Interviewer: The target is uridine kinase from Tissierellia: MLITLDGFSGSGKSTLAKKLEREIPGIRVIKADDFFYQRGEKRDKRAGNFNVRRFIKEVTPQIKRGSGFFIRAYDCRSGKFFKKWIPEGNITILEGSYTSTPSLDSYRDLGFFVNCDRREREIRVKSREGDNYLNFLNRWFKDEYNFEIKFRTYKNSIIVNNYNELRDYICGEKLLKIKNLQVR

The starting minibinder is: DRDRRSLDVDFLSDTRARVELRENGRTRRGTVPAKLRELPPDRTVRMFFFDGRRFVIFIRKLDDGIYLFVIVASSERYEVTTPFDGRTLRYENN

Predicted starting complex, target first:
């Protein structure tokens, strides 16, 4: 099973994914950041900075097997690849911005989007990026917002506000609202 | 009623759904690819795209033939009808 966890930068999606992997047996996490484009690569306009073609080619065949495997993770800061072990699991979560790309539609089983107020996201980005936070406000936030509008990712995703909501969709029983059940 | 949509879905197989969507006095019909997955506890999840929209239907069979039925699609309002287990399930979100 492939689940995507999307959200704007600063939404806390990485923290939620790590908590799921830690607390729920059979969950494994892959970061979309490990699949960023190398410098000079031709980009898929439908996937932002996420190299969705490399993910499909290298990862999706392995997901079906359920066994552990190595990925080639790209570190965009050093410009180098490294091996990263992905443990065995029946539920694979791909966490990152742009993971709602239509290029994954035939592979994605469930798509989540982490709801977070823009002001909270700005605070987290400023705390994390320091003096670089203006680039996030002027470029990355706009790029992520434009992607969301173009592909209707918010409207086409299961919206979650916190860990408990995400957990309950994946493995919990917390009541999703039941309105009318007709028995006849 | 202006904002309410009617969605009739017949899951012909594990991989196909027949869909009829009524919206703003218009009816759209089609047969589309679908997916079936199982999630704990005892939930089946059916997923498909229709008319540029993703639909996710969670179904859990409870004791005595009672069904938990949930649709997850955007913030839009739907009245959903689906044949299931010799019955017609009806759900209305929001």
């Amino acid at each position: 099973m492939l689940i995507t966890l999307d959200g704007f930068s600063g939404s806390g999606k990485s923290t939620l994914a790590k908590k799921l992997e830690r607390e729920i047996p059979g969950i494994r996490v892959i970061k979309a950041d490990d699949f960023f484009y190398q410098r000079g690569e031709k980009r898929d306009k439908r996937a932002g900075n996420f190299n969705v073609r490399r993910f499909i080619k290298e990862v999706t065949p392995q997901i079906k097997r359920g066994s552990g495997f190595f990925i080639r993770a790209y570190d965009c800061r050093s410009g180098k690849f490294f091996k990263k072990w992905i443990p065995e699991g029946n539920i694979t979560i791909l966490e990152g911005s742009y993971t709602s790309t239509p290029s994954l539609d035939s592979y994605r089983d469930l798509g989540f989007f982490v709801n977070c107020d823009r002001r909270e996201r700005e605070i987290r980005v400023k705390s994390r990026e320091g003096d670089n936070y203006l680039n996030f406000l002027n470029r990355w936030f706009k790029d992520e917002y434009n992607f969301e509008i173009k592909f209707r990712t918010y409207k086409n995703s299961i919206i979650v506000n916190n860990y408990n909501e995400l957990r309950d969709y994946i493995c919990g029983e917390k009541l999703l609202k039941i309105k009318n059940l007709q028995v006849r | 009623d202006r904002d309410r949509r009617s969605l009739d879905v017949d899951f012909l197989s594990d991989t196909r759904a027949r869909v009829e969507l009524r919206e703003n006095g218009r009816t759209r019909r089609g047969t589309v690819p679908a997916k079936l997955r199982e999630l704990p506890p005892d939930r089946t999840v059916r997923m498909f795209f229709f008319d540029g929209r993703r639909f996710v239907i969670f179904i859990r069979k409870l004791d005595d033939g009672i069904y938990l039925f949930v649709i997850v699609a955007s913030s839009e309002r739907y009245e959903v009808t689906t044949p299931f287990d010799g019955r017609t399930l009806r759900y209305e979100n929001n």

All structures and binding outcomes here are computed predictions, not measurements.

Binder Leu39, on a strand, rests against target Met1. What does Leu39→Ile do to the interaction?

Designer: It loosens it greatly in the prediction, and no reliable binding arrangement emerges. Isoleucine branches closer to the backbone and may fit poorly here. The starting design remains our template, the best so far.

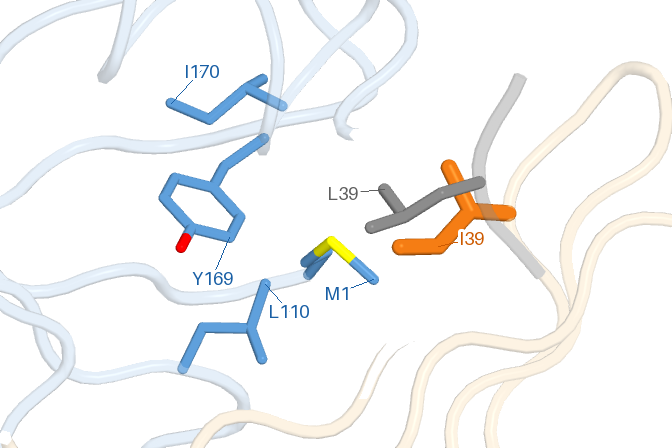
Leu39→Ile, with the old side chain gray, the new one orange, and target Met1, Leu110, Tyr169 and Ile170 blue. In every panel, a dashed line is a polar contact in that particular model; a bond that most other predictions lack is treated as absent in the text.

Interviewer: Binder Ser74, in a loop, touches target Lys155 and shares a backbone hydrogen bond with it. Weaker or stronger with Ser74→Gly?

Designer: Much stronger, as modelled, so this becomes the template. The binder shifts, and Gly74 bonds to the backbone of target Ile159. Binder Val56 and Phe58 gain contact with target Ile158 and Leu110, respectively. Glycine's flexibility may let the sheet settle onto this hydrophobic patch.

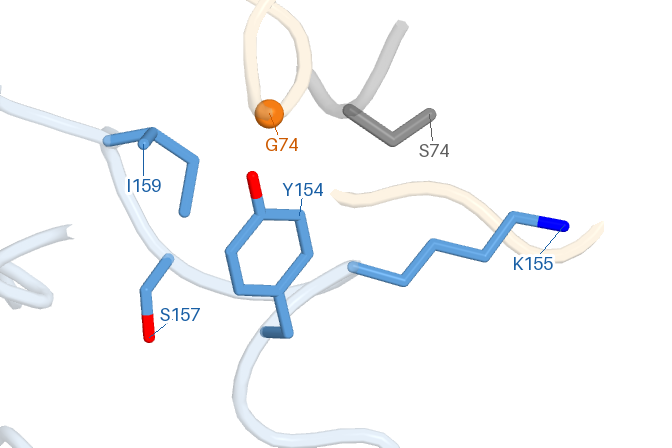
Ser74→Gly with target Tyr154, Lys155, Ser157 and Ile159.

Interviewer: Binder loop residue Ser75 touches target Ile159, and strand residue Thr81 touches target Leu181. Does Ser75→Gly + Thr81→Phe bind more tightly or more loosely than the template?

Designer: More tightly, by prediction, and both mutations carry forward. Gly75 makes a backbone hydrogen bond with target Lys155, while Phe81 keeps the Leu181 contact. Loop flexibility or a larger hydrophobic surface could help, but their contributions can't be separated.

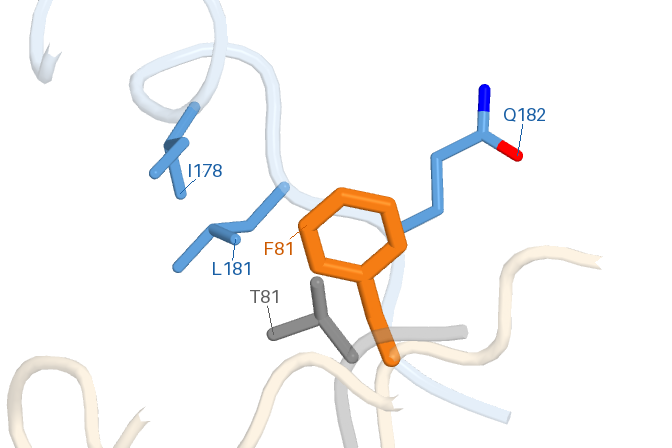
Thr81→Phe with target Ile178, Leu181 and Gln182.

Interviewer: Binder Val56 sits on a strand against target Ile158. Is Val56→Tyr good or bad for binding?

Designer: Good, the prediction says, and it joins the template. Tyr56 lies against both Leu110 and Ile158 of the target and hydrogen-bonds to its Gly111 backbone. Binder Val45 also reaches target Leu110. The ring probably fills the patch better while its hydroxyl anchors it.

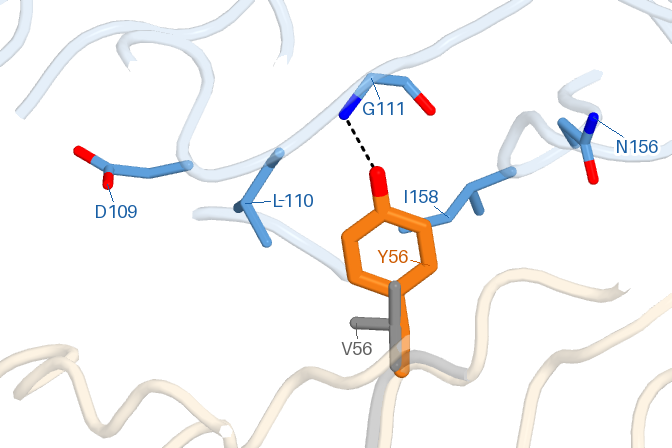
Val56→Tyr with target Leu110, Gly111 and Ile158.

Interviewer: Binder Gly52, in a loop, hydrogen-bonds through its backbone to target Arg152. Would Gly52→Glu hurt the grip?

Designer: Yes, predicted binding weakens sharply, so glycine stays. Glu52 forms a salt bridge with Arg152, but binder Arg60 and Leu62 lose target Ile178. The loop may need a shape that glycine adopts more easily, which an attractive charge pair cannot make up for.

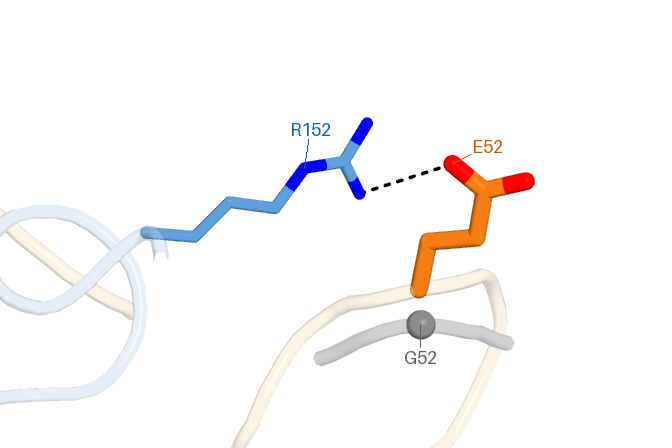
Gly52→Glu with target Arg152.

Interviewer: In the current template, Gly74 shares a backbone hydrogen bond with target Lys155. What does the reversal, Gly74→Ser, do to the interaction?

Designer: Nothing notable; the modelled interaction holds, though Ser74 only grazes Lys155. Glycine's earlier advantage seems to depend on context, and perhaps neighbouring Gly75 now supplies enough flexibility. The template keeps Gly74.

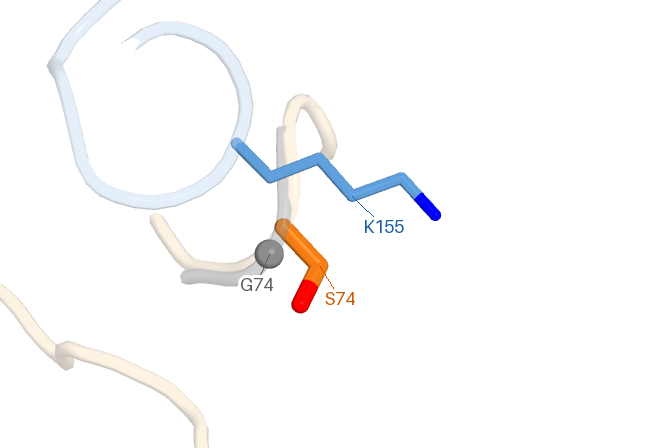
Gly74→Ser with target Lys155.

Interviewer: Binder Tyr56 contacts target Leu110, Ile158 and the Gly111 backbone. Weaker or stronger with Tyr56→Pro?

Designer: Far weaker, as computed, so Tyr56 stays. Pro56 retains only Ile158, the binder shifts, and its Val45 loses target Leu110. Proline lacks tyrosine's reach and, with no backbone amide hydrogen, probably disturbs the strand too.

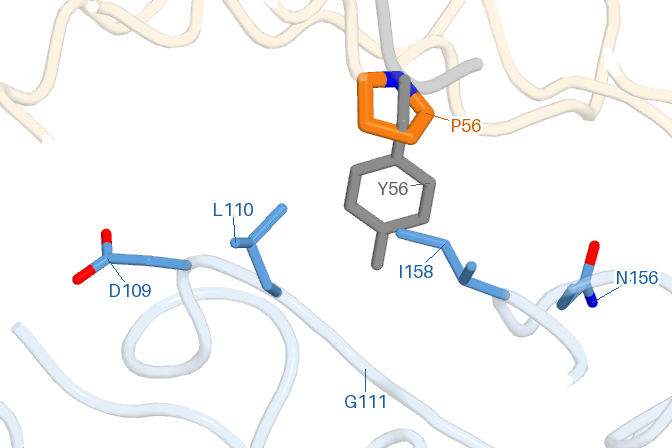
Tyr56→Pro with target Leu110, Gly111 and Ile158.

Interviewer: Binder Leu39 touches target Met1, while Tyr56 engages target Leu110, Gly111 and Ile158. Does Leu39→Met + Tyr56→Arg bind more tightly or more loosely?

Designer: Much more loosely in the prediction, and neither is kept. The binder docks differently, with Met39 against target Asp109 and Arg56 just brushing target Ser106. A charge may be unwelcome on the hydrophobic patch, but neither mutation can be blamed alone.

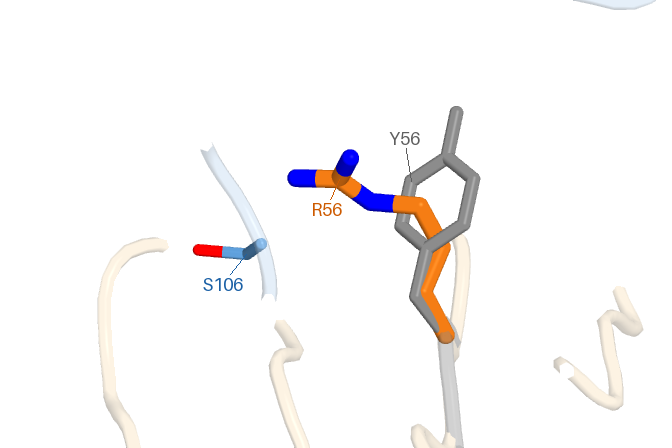
Tyr56→Arg with target Ser106, the old binder laid onto the new pose.

Interviewer: Binder Gly75 shares a backbone hydrogen bond with target Lys155. Good or bad for binding: Gly75→Ile?

Designer: Bad, as modelled, so Gly75 remains. Ile75 trades that bond for contact with target Ile159. The binder shifts, and its Lys35 loses a salt bridge with target Asp109. A bulky, branched residue likely restricts the loop.

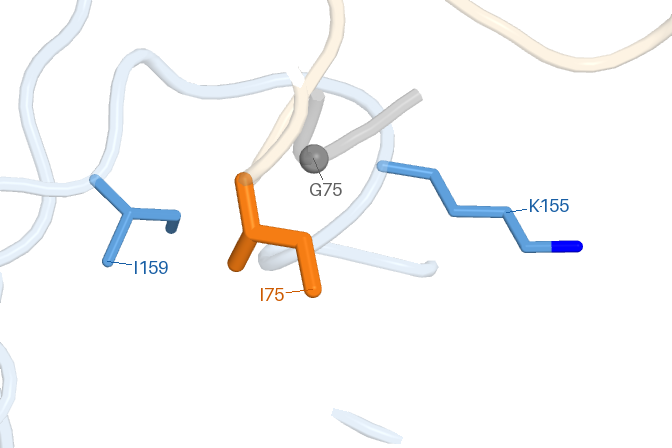
Gly75→Ile with target Lys155 and Ile159.

Interviewer: Would Tyr56→Lys, replacing the binder's ring against target Leu110 and Ile158 and its bond to Gly111, hurt the grip?

Designer: Yes, it is expected to weaken binding severely, and the variant has no dependable placement on the target. I infer that a flexible, charged chain substitutes poorly for a ring on this hydrophobic surface. The template is unchanged.

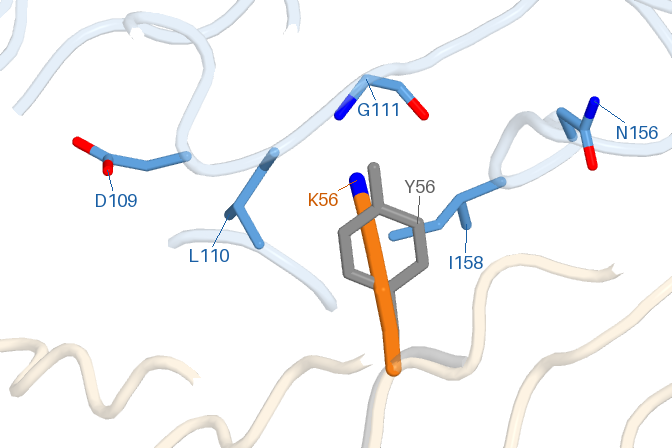
Tyr56→Lys laid onto the template's pose, with target Leu110, Gly111 and Ile158.

Interviewer: Binder Lys35, on a strand, pairs with target Asp109 and bonds to the target's Arg108 backbone, while Tyr56 has those same contacts. What does Lys35→Ser + Tyr56→Phe do to the interaction?

Designer: It loosens the predicted interaction, so both are dropped. Ser35 has no lasting contact, and Phe56 keeps target Leu110 and Ile158 but cannot bond to Gly111. Binder Arg54 also loses its salt bridge with target Asp105. The missing polar contacts probably matter, though either mutation could be responsible.

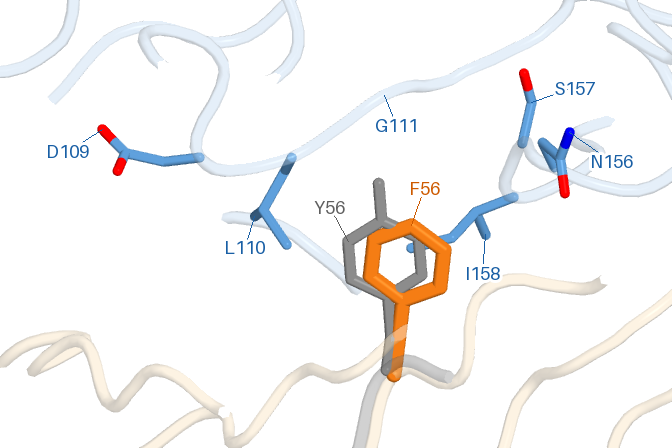
Tyr56→Phe with target Leu110, Gly111 and Ile158.

Interviewer: Binder Arg37, on a strand, lies against target Met1 and Asp109, forming a salt bridge with the latter. Weaker or stronger with Arg37→Gln?

Designer: Neither, by prediction. Gln37 still touches both residues without the salt bridge, suggesting that reach matters more than charge here. The template retains Arg37.

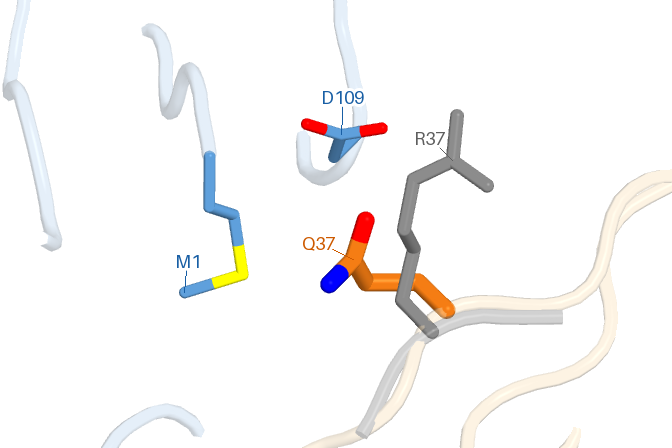
Arg37→Gln with target Met1 and Asp109.

Interviewer: Binder Arg77, on another strand, hydrogen-bonds to target Tyr169 and forms a salt bridge with target Glu173. Does Arg77→Met bind more tightly or more loosely?

Designer: More loosely, as computed, so arginine stays. Met77 only skims target Tyr169 and Lys174, and binder Arg60 and Leu62 lose target Ile178. Methionine is long but lacks the charged, hydrogen-bonding tip that seems to secure this edge.

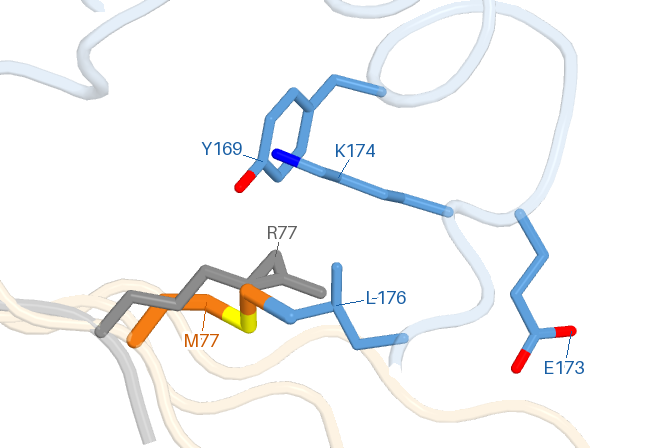
Arg77→Met with target Tyr169, Glu173, Lys174 and Leu176.

Interviewer: Binder Arg60 touches target Ile178 and bonds to the target's Glu173 backbone. On the same strand, Tyr56 engages target Leu110, Gly111 and Ile158. Good or bad: Tyr56→Pro + Arg60→Tyr?

Designer: Bad for predicted binding, and neither carries forward. Pro56 again keeps only Ile158, Tyr60 settles against target Leu175 and Leu176, and binder Arg77 loses its salt bridge. The setback is milder than with proline alone, so Tyr60 may partly compensate, though its effect on its own is unknown.

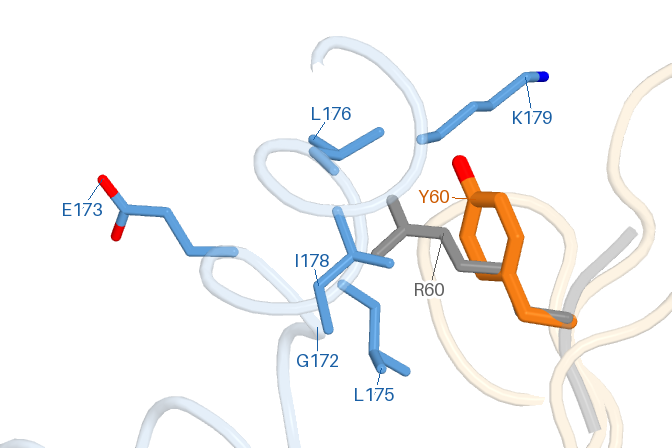
Arg60→Tyr with target Glu173, Leu175, Leu176 and Ile178.

Interviewer: Binder Phe58, also on that strand, nestles among target Leu110, Ile158 and Tyr169. Would Phe58→Trp hurt the grip?

Designer: Yes, modelled binding weakens, so Phe58 stays. Trp58 adds a hydrogen bond to the Tyr169 backbone but loses Leu110, while binder Arg60 and Leu62 come away from target Ile178. The larger ring may lift this part of the sheet.

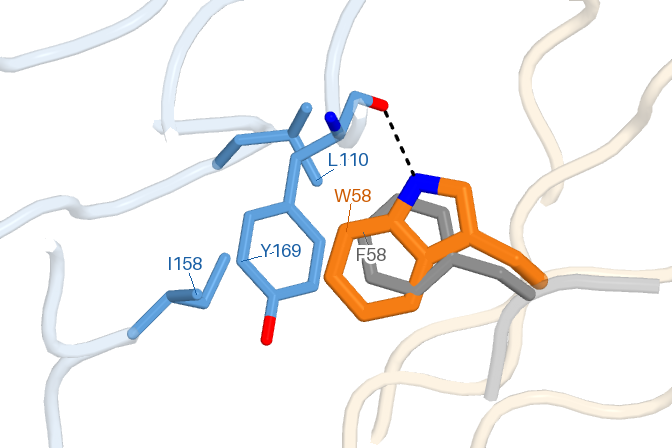
Phe58→Trp with target Leu110, Ile158 and Tyr169.

Interviewer: Which design comes out best overall?

Designer: The one carrying Val56→Tyr + Ser74→Gly + Ser75→Gly + Thr81→Phe. It is predicted to bind far better than the start, with a confidently modelled interface.

Its sequence is: DRDRRSLDVDFLSDTRARVELRENGRTRRGTVPAKLRELPPDRTVRMFFFDGRRFYIFIRKLDDGIYLFVIVAGGERYEVFTPFDGRTLRYENN

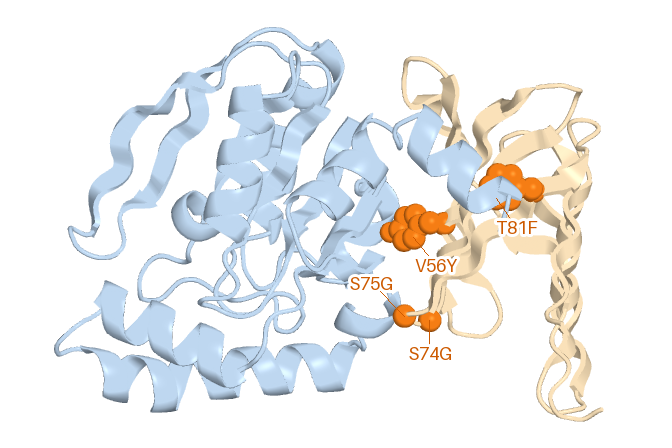
The whole final complex, with the target pale blue, the binder pale orange and side chains that differ from the start as orange spheres.

Interviewer: What does this target want from a binder?

Designer: The predictions favor a sheet that lays aromatic rings on target Leu110 and Ile158: tyrosine at binder position 56, which also bonds to target Gly111, and phenylalanine at 58. Binder Arg60, Leu62 and Phe81 extend the contact to target Ile178, though their separate contributions are uncertain.

Around that core, they favor binder Leu39 against target Met1 and binder Arg77 beside target Tyr169 and Glu173. Binder Lys35 and Arg54 offer positive charges to target Asp109 and Asp105, while position 37 tolerates neutral glutamine. In the binder's loops, glycine suits 52 and 75, and in the final design 74 accepts glycine or serine.

They disfavor proline or a positive charge at binder position 56, tryptophan at 58, isoleucine at 39 or 75, glutamate at 52 and methionine at 77. A new hydrogen bond or salt bridge need not improve predicted binding when contacts elsewhere are lost.